# Mutational analysis of a nanobody designed against a HicB family antitoxin

The target was a HicB family antitoxin from a type II toxin-antitoxin system of Oscillochloridaceae. Its site comprised strand residues, an adjoining loop and a helical surface.

Target sequence: MQLTAVFEQTDDGWYVAWIEEVPGAITQGATLDEARDNLQDALTLVIEARRELAAQEAQGRAVVREPFVLAA

Starting nanobody (VHH): QVQLQESGGGLVQAGGSLRLSCAASGRTDRLRTMGWFRKAPGKEREFVAAINLSDGSTYYADSVKGRFAFSRDNAKNTVYLQMNSLKPEDTAVYYCVAGFGYPPGLTRSENYVYWGQGTQVTVSS

Predicted complex (target, then binder):
Amino acid sequence: MQLTAVFEQTDDGWYVAWIEEVPGAITQGATLDEARDNLQDALTLVIEARRELAAQEAQGRAVVREPFVLAA
Amino acid sequence: QVQLQESGGGLVQAGGSLRLSCAASGRTDRLRTMGWFRKAPGKEREFVAAINLSDGSTYYADSVKGRFAFSRDNAKNTVYLQMNSLKPEDTAVYYCVAGFGYPPGLTRSENYVYWGQGTQVTVSS
Repeated sequence: MQLTAVFEQTDDGWYVAWIEEVPGAITQGATLDEARDNLQDALTLVIEARRELAAQEAQGRAVVREPFVLAA
Repeated sequence: QVQLQESGGGLVQAGGSLRLSCAASGRTDRLRTMGWFRKAPGKEREFVAAINLSDGSTYYADSVKGRFAFSRDNAKNTVYLQMNSLKPEDTAVYYCVAGFGYPPGLTRSENYVYWGQGTQVTVSS
């Protein structure tokens, strides 16, 4: 499974970039390559934060956790 | 983790003013935007204001433009919302929000990872 990155050049020549599937994974860069790099960083931070928040919300409750992989 | 704590809510008569504060603590150095949403009973969450933490640009919902002013104190990891000329329709729980990107759609609640617990603002007629 892969995600979809979208890039849009704004009037000032900068690029705005986001991941369609992951709300909050959005950034910008002065060049397309810079926006790509920044998008990887933003996506990583969003995923990490969501995982930390989910773990915090489960504290004190009996839960089962297991990896889940989407079939192709 | 980032924690957001609002303060400054309360009861005020129409035409009055309040100033909301939001203190951010924890791993705040990676935050790229902060903002305010509000929720009135029976309504969906509504965007109020946001700030781009990189360049300081502020953005406001049309319903609050000219009445609300967003500011920040970088040294204290604190943002403020000055609310003037308050109306009964401004009554809501106000939430401080924060995220890691610079979304062109600052108005979308899904773009904000962190949410405070909210502070009640009540404007009486």

All structures and outcomes came from computational prediction, and binding was never measured. Each chain is numbered sequentially, without an antibody numbering scheme, and residues belong to the nanobody unless labelled as the target's. Each design was made from and compared with the baseline, the best design up to that point. Mutations were carried forward only where stated.

## 1. G101→D and Y112→S

Neither of these CDR3 residues had assignable contacts, because the starting nanobody could not be placed reliably on the target. The design underperformed the baseline in silico. Its placement was also uncertain, so contacts offered no explanation.

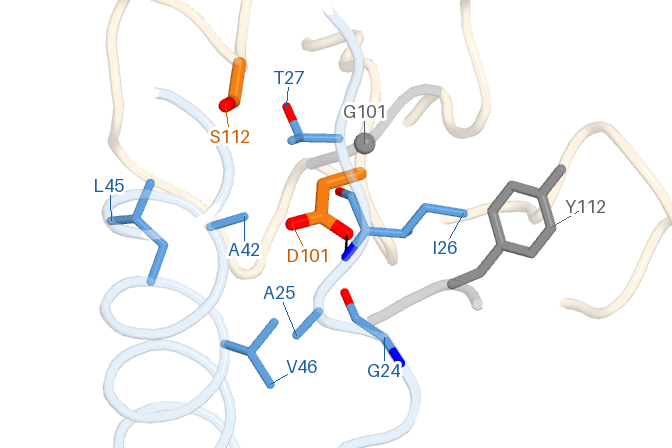
G101→D and Y112→S near target I26, L45 and V46, with old side chains in gray, new ones in orange and target residues in blue. Throughout, dashed lines are the polar contacts of just the one model drawn; some don't hold up in repeat predictions, and the text doesn't count them.

## 2. G101→L and Y102→W

Two adjacent CDR3 residues, still without defined partners, were enlarged. This pair outperformed the starting sequence in silico and was carried forward. L101 lay against target I26, whereas W102 found no consistent partner. A hydrophobic contact unavailable to glycine may have helped to seat the loop, although neither mutation was tested alone.

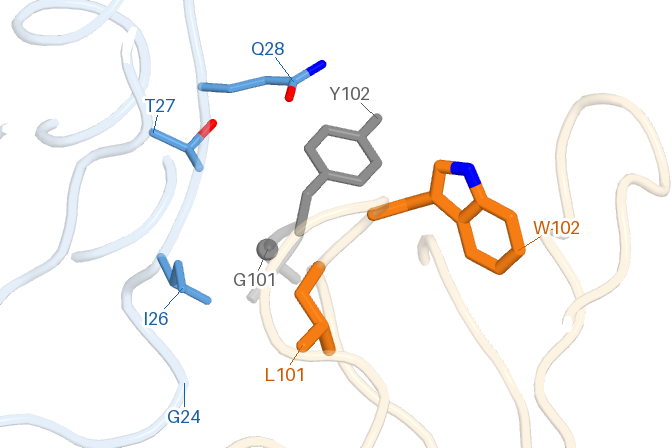
G101→L and Y102→W beside target G24, I26, T27 and Q28.

## 3. P104→W and E110→D

In CDR3, P104 had rested on target strand residues V16, I26, T27 and Q28, and E110 on target loop residue P23. In silico, the design outperformed the baseline and replaced it. W104 exchanged target T27 for T10 and added a hydrogen bond to target Q28, while D110 stayed on target P23. The broad indole, with its hydrogen-bond donor, plausibly suited this partly polar surface, but D110 may also have contributed.

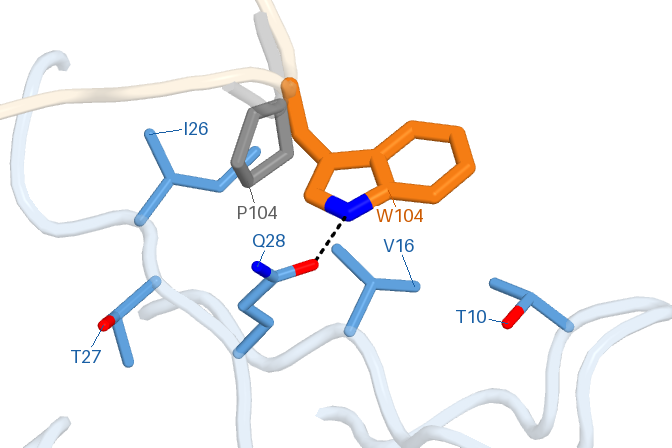
P104→W with target T10, V16, I26, T27 and Q28.

## 4. W104→Y and V113→F

W104 had covered target T10, V16, I26 and Q28, and V113, late in CDR3, had met target helix residue A49. The result was marked underperformance in silico. No reliable binding mode remained. Tyrosine may have covered the strands less well, or phenylalanine may have crowded the helix.

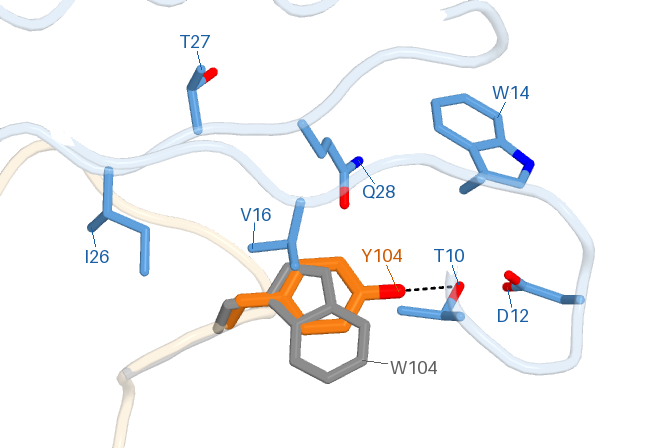
W104→Y among target residues including T10, V16, I26 and Q28.

## 5. P103→A and N111→D

Within CDR3, P103 had contacted target Q28, and N111 had hydrogen-bonded to the backbone of target G24. The design underperformed by a wide margin in silico. D111 kept that bond and reached target I26, but A103 only grazed target Q28. W104 lost target T10 and Q28, while W102 settled against target Q28 and N38. Removing the rigid proline may have rearranged the loop, though the new charge could also have been responsible.

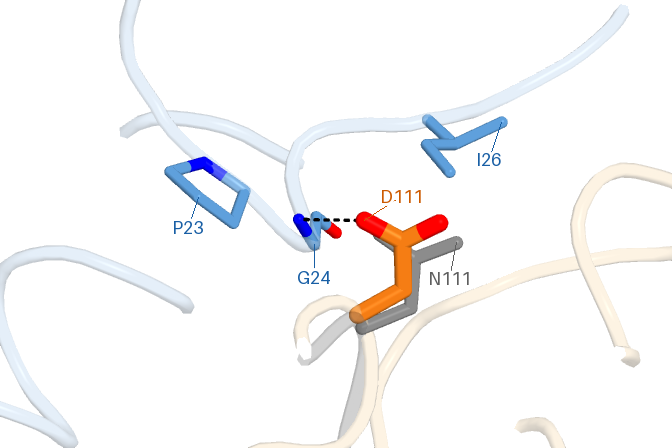
N111→D next to target P23, G24 and I26.

## 6. L101→E and D110→E

L101 had lain against target I26, and D110 against target P23. With glutamate at both positions, the nanobody strongly underperformed in silico and could no longer be placed with confidence. A charge beside the nonpolar isoleucine seemed the likelier cause, since E110 had been compatible with a defined interface in design 2.

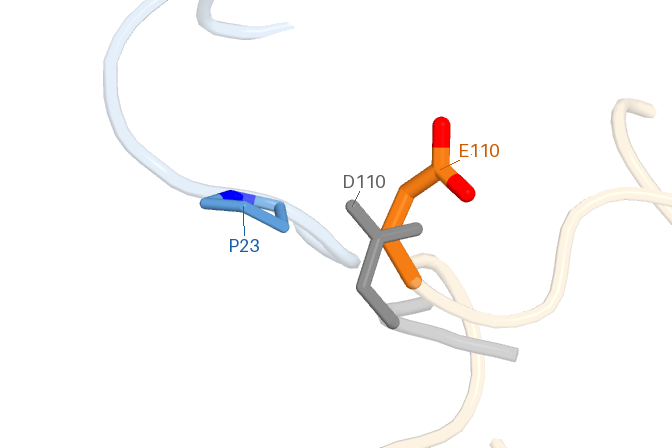
D110→E beside target P23.

## 7. W102→Y

This mutation restored the original tyrosine in place of a tryptophan that only brushed target Q28. The reversion outperformed the baseline in silico and was retained. Y102 contacted target Q28 and formed a main-chain hydrogen bond with the backbone of target I26. P103 also gained target V16, and the D110 backbone bonded to target R50. In exchange, W104 lost target I26 and its hydrogen bond to target Q28, and R30 in CDR1 lost a salt bridge with target E48. The smaller ring probably let the loop lie closer along the strand.

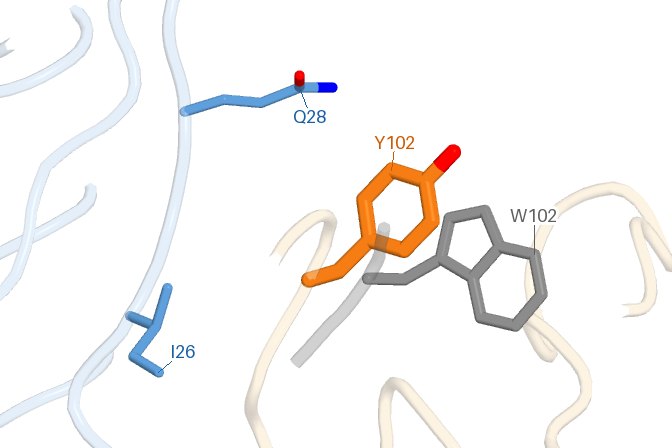
W102→Y with target I26 and Q28.

## 8. W104→G and V113→T

In the baseline, W104 sat on target T10 and V16, and V113 on target A49 and R50. Replacing both gave a design that underperformed in silico. G104 made only marginal contact with target I26, as did T113 with target A49 and L53, and the bond from D110 to target R50 disappeared. Reduced nonpolar contact at either position could have explained the decline.

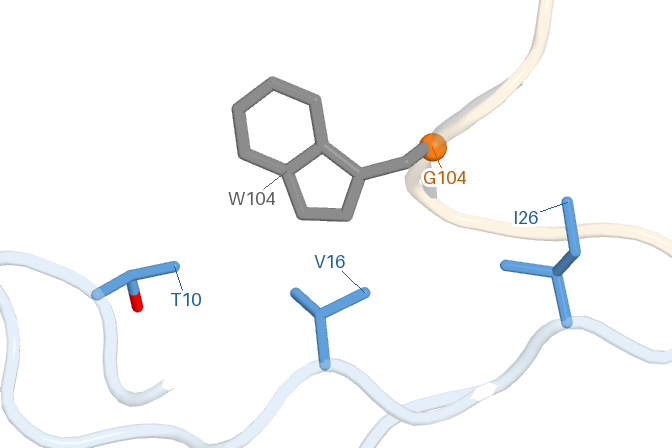
W104→G near target T10, V16 and I26.

## 9. S54→G

S54, in CDR2, had no persistent contact with the target. The design performed about level with the baseline in silico and was not adopted. G54 likewise had no steady partner, consistent with a position outside the interface.

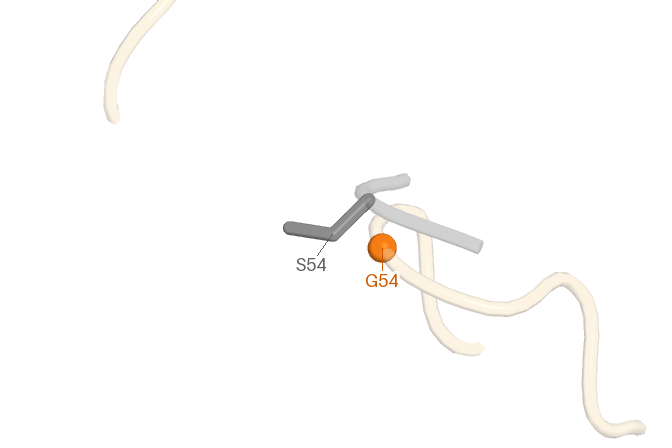
S54→G, with no target residue close enough to be drawn.

## 10. Y102→Q and Y114→N

Y102 had engaged target I26 and Q28, while Y114, at the end of CDR3, had leaned on target A49 and L53. In silico, the double mutant underperformed severely. Its position on the target became uncertain, perhaps because polar amides could not replace the packing surface of one or both rings.

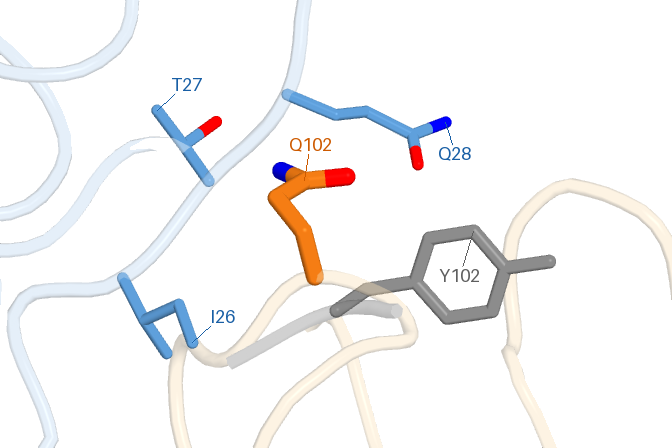
Y102→Q alongside target I26, T27 and Q28.

## 11. F100→V

F100, in CDR3, had occupied a hydrophobic patch formed by target helix residues L45, V46 and A49. This single mutation caused the design to underperform greatly in silico, leaving no dependable model of the complex. Valine is also nonpolar, so the patch probably required the reach and flat surface of the ring.

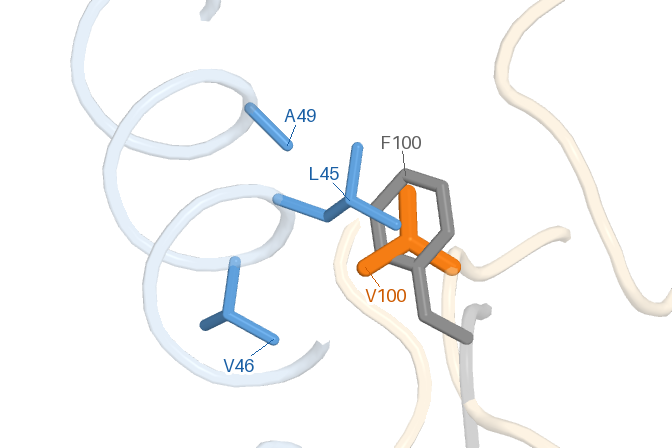
F100→V facing target L45, V46 and A49.

## 12. F100→P and D110→R

F100 had covered the same helical patch, and D110 had touched target P23 while its backbone bonded to target R50. The design substantially underperformed the baseline in silico. No trustworthy contacts could be assigned. Given design 11, losing the phenyl ring may have been sufficient, although an arginine near target R50 could have added repulsion.

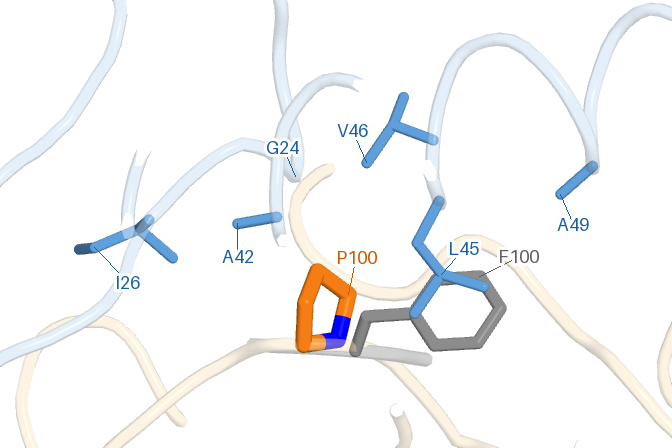
F100→P with target residues including A42, L45, V46 and A49.

## 13. P103→F

P103 had fitted against target V16 and Q28. The phenylalanine variant underperformed heavily in silico. F103 kept only target Q28, Y102 lost its backbone bond and its packing, and D110 lost its bond to target R50, although V113 gained target V46. Together with design 5, this suggested that proline mattered by shaping the loop for its neighbours.

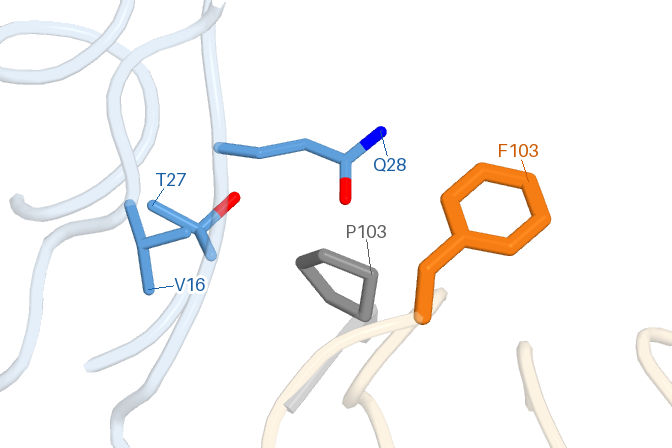
P103→F beside target V16, T27 and Q28.

## 14. Y102→G

Y102 had paired with the backbone of target I26 and rested against target Q28. Without this side chain, the design underperformed in silico. G102 merely skimmed target I26, and the links from L101, P103 and D110 to target I26, V16 and R50, respectively, were lost. R30 regained its salt bridge with target E48. Glycine can form the same backbone bond as tyrosine, so its flexibility and missing ring probably left the loop poorly positioned.

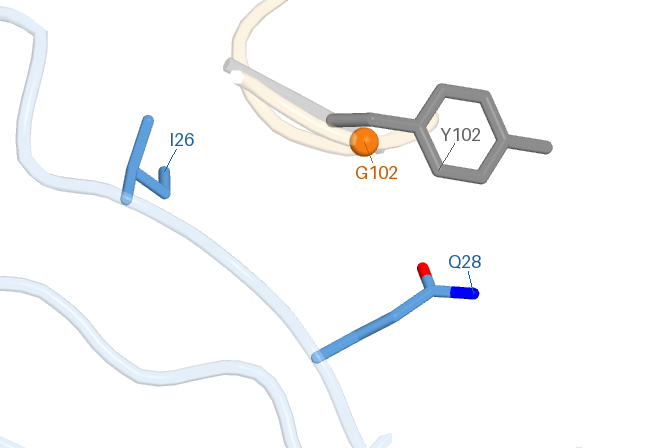
Y102→G near target I26 and Q28.

## 15. G105→D and N111→R

G105, in CDR3, had lightly touched target I26, and N111 had bonded to the backbone of target G24. Pronounced underperformance followed in silico, with no well-defined complex. Either larger, charged side chain may have been difficult to accommodate so near the target loop and strand.

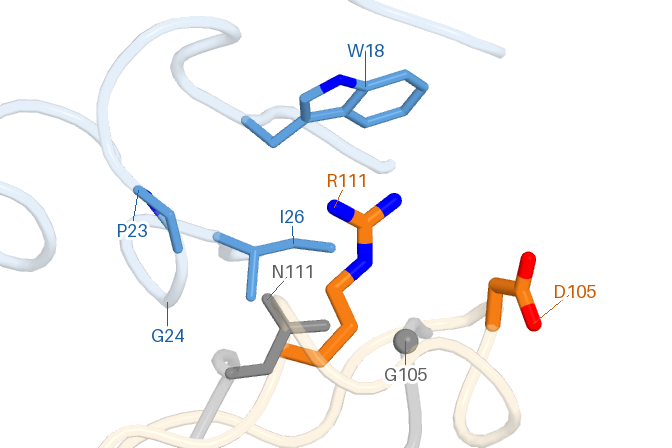
G105→D and N111→R with target W18, P23, G24 and I26.

## 16. R30→K and Y102→M

R30 had formed a salt bridge with target D41 and contacted target L45, while Y102 had engaged target I26 and Q28. The combination underperformed the baseline in silico. K30 kept target L45 but lost the salt bridge, despite its positive charge. M102 preserved the backbone bond and contacted target T27 and Q28. The lost ion pair, the lost ring or both may have accounted for the difference.

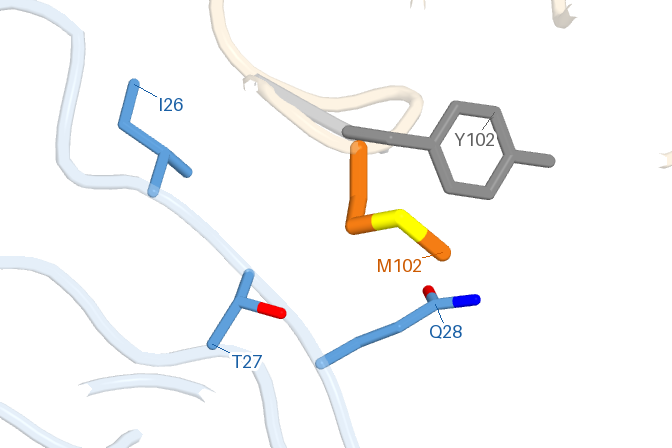
Y102→M against target I26, T27 and Q28.

## 17. Y114→W

Y114 had lain across target helix residues A49 and L53. In silico, the tryptophan design underperformed by a large margin, and its binding mode was unresolved. Aromatic character alone appeared insufficient, possibly because the indole was too bulky for this part of the helix.

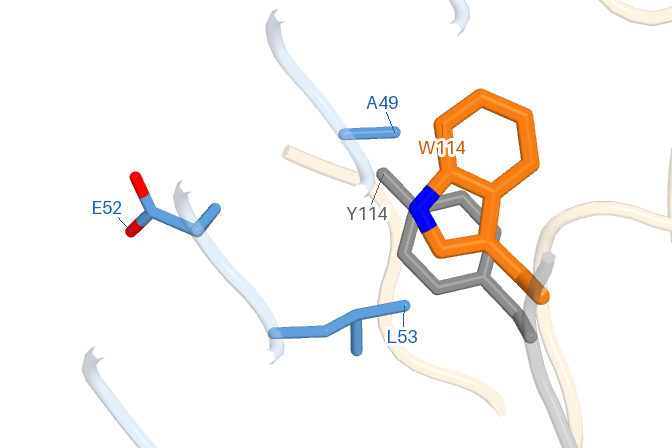
Y114→W beside target A49, E52 and L53.

## Final design and target preferences

Design 7 was the best overall and far outperformed the starting nanobody in silico, with a moderately confident predicted interface. It carried G101→L, P104→W and E110→D, position 102 having returned to tyrosine.

Final sequence: QVQLQESGGGLVQAGGSLRLSCAASGRTDRLRTMGWFRKAPGKEREFVAAINLSDGSTYYADSVKGRFAFSRDNAKNTVYLQMNSLKPEDTAVYYCVAGFLYPWGLTRSDNYVYWGQGTQVTVSS

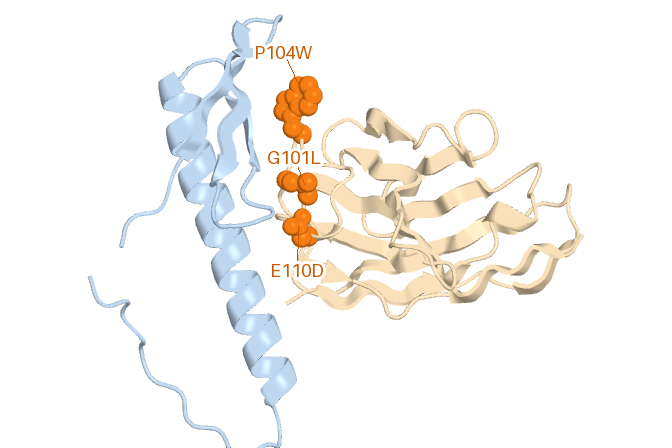
The final complex, with the target in pale blue, the nanobody in pale orange and side chains that differ from the start as orange spheres.

The predictions favored an interface carried by CDR3. On the target helix, they favored phenylalanine at nanobody position 100 and tyrosine at 114, with weaker evidence for a compact, nonpolar V113. Along the target strands, they favored a hydrophobic L101, a Y102 able to pair with the backbone of target I26, a rigid P103 and a broad W104. The short polar residues D110 and N111 met the target loop. Outside CDR3, R30 paired with target D41, and the untested framework residue Q1 hydrogen-bonded to target Q56.

Single mutations supported the preferences at 100, 102, 103 and 114, whereas the others rested on paired changes. The predictions disfavored shrinking F100, enlarging Y114, replacing P103, or placing glycine or tryptophan at 102. More tentatively, they disfavored new charges at 101, 105 and 111, near target G24 and I26.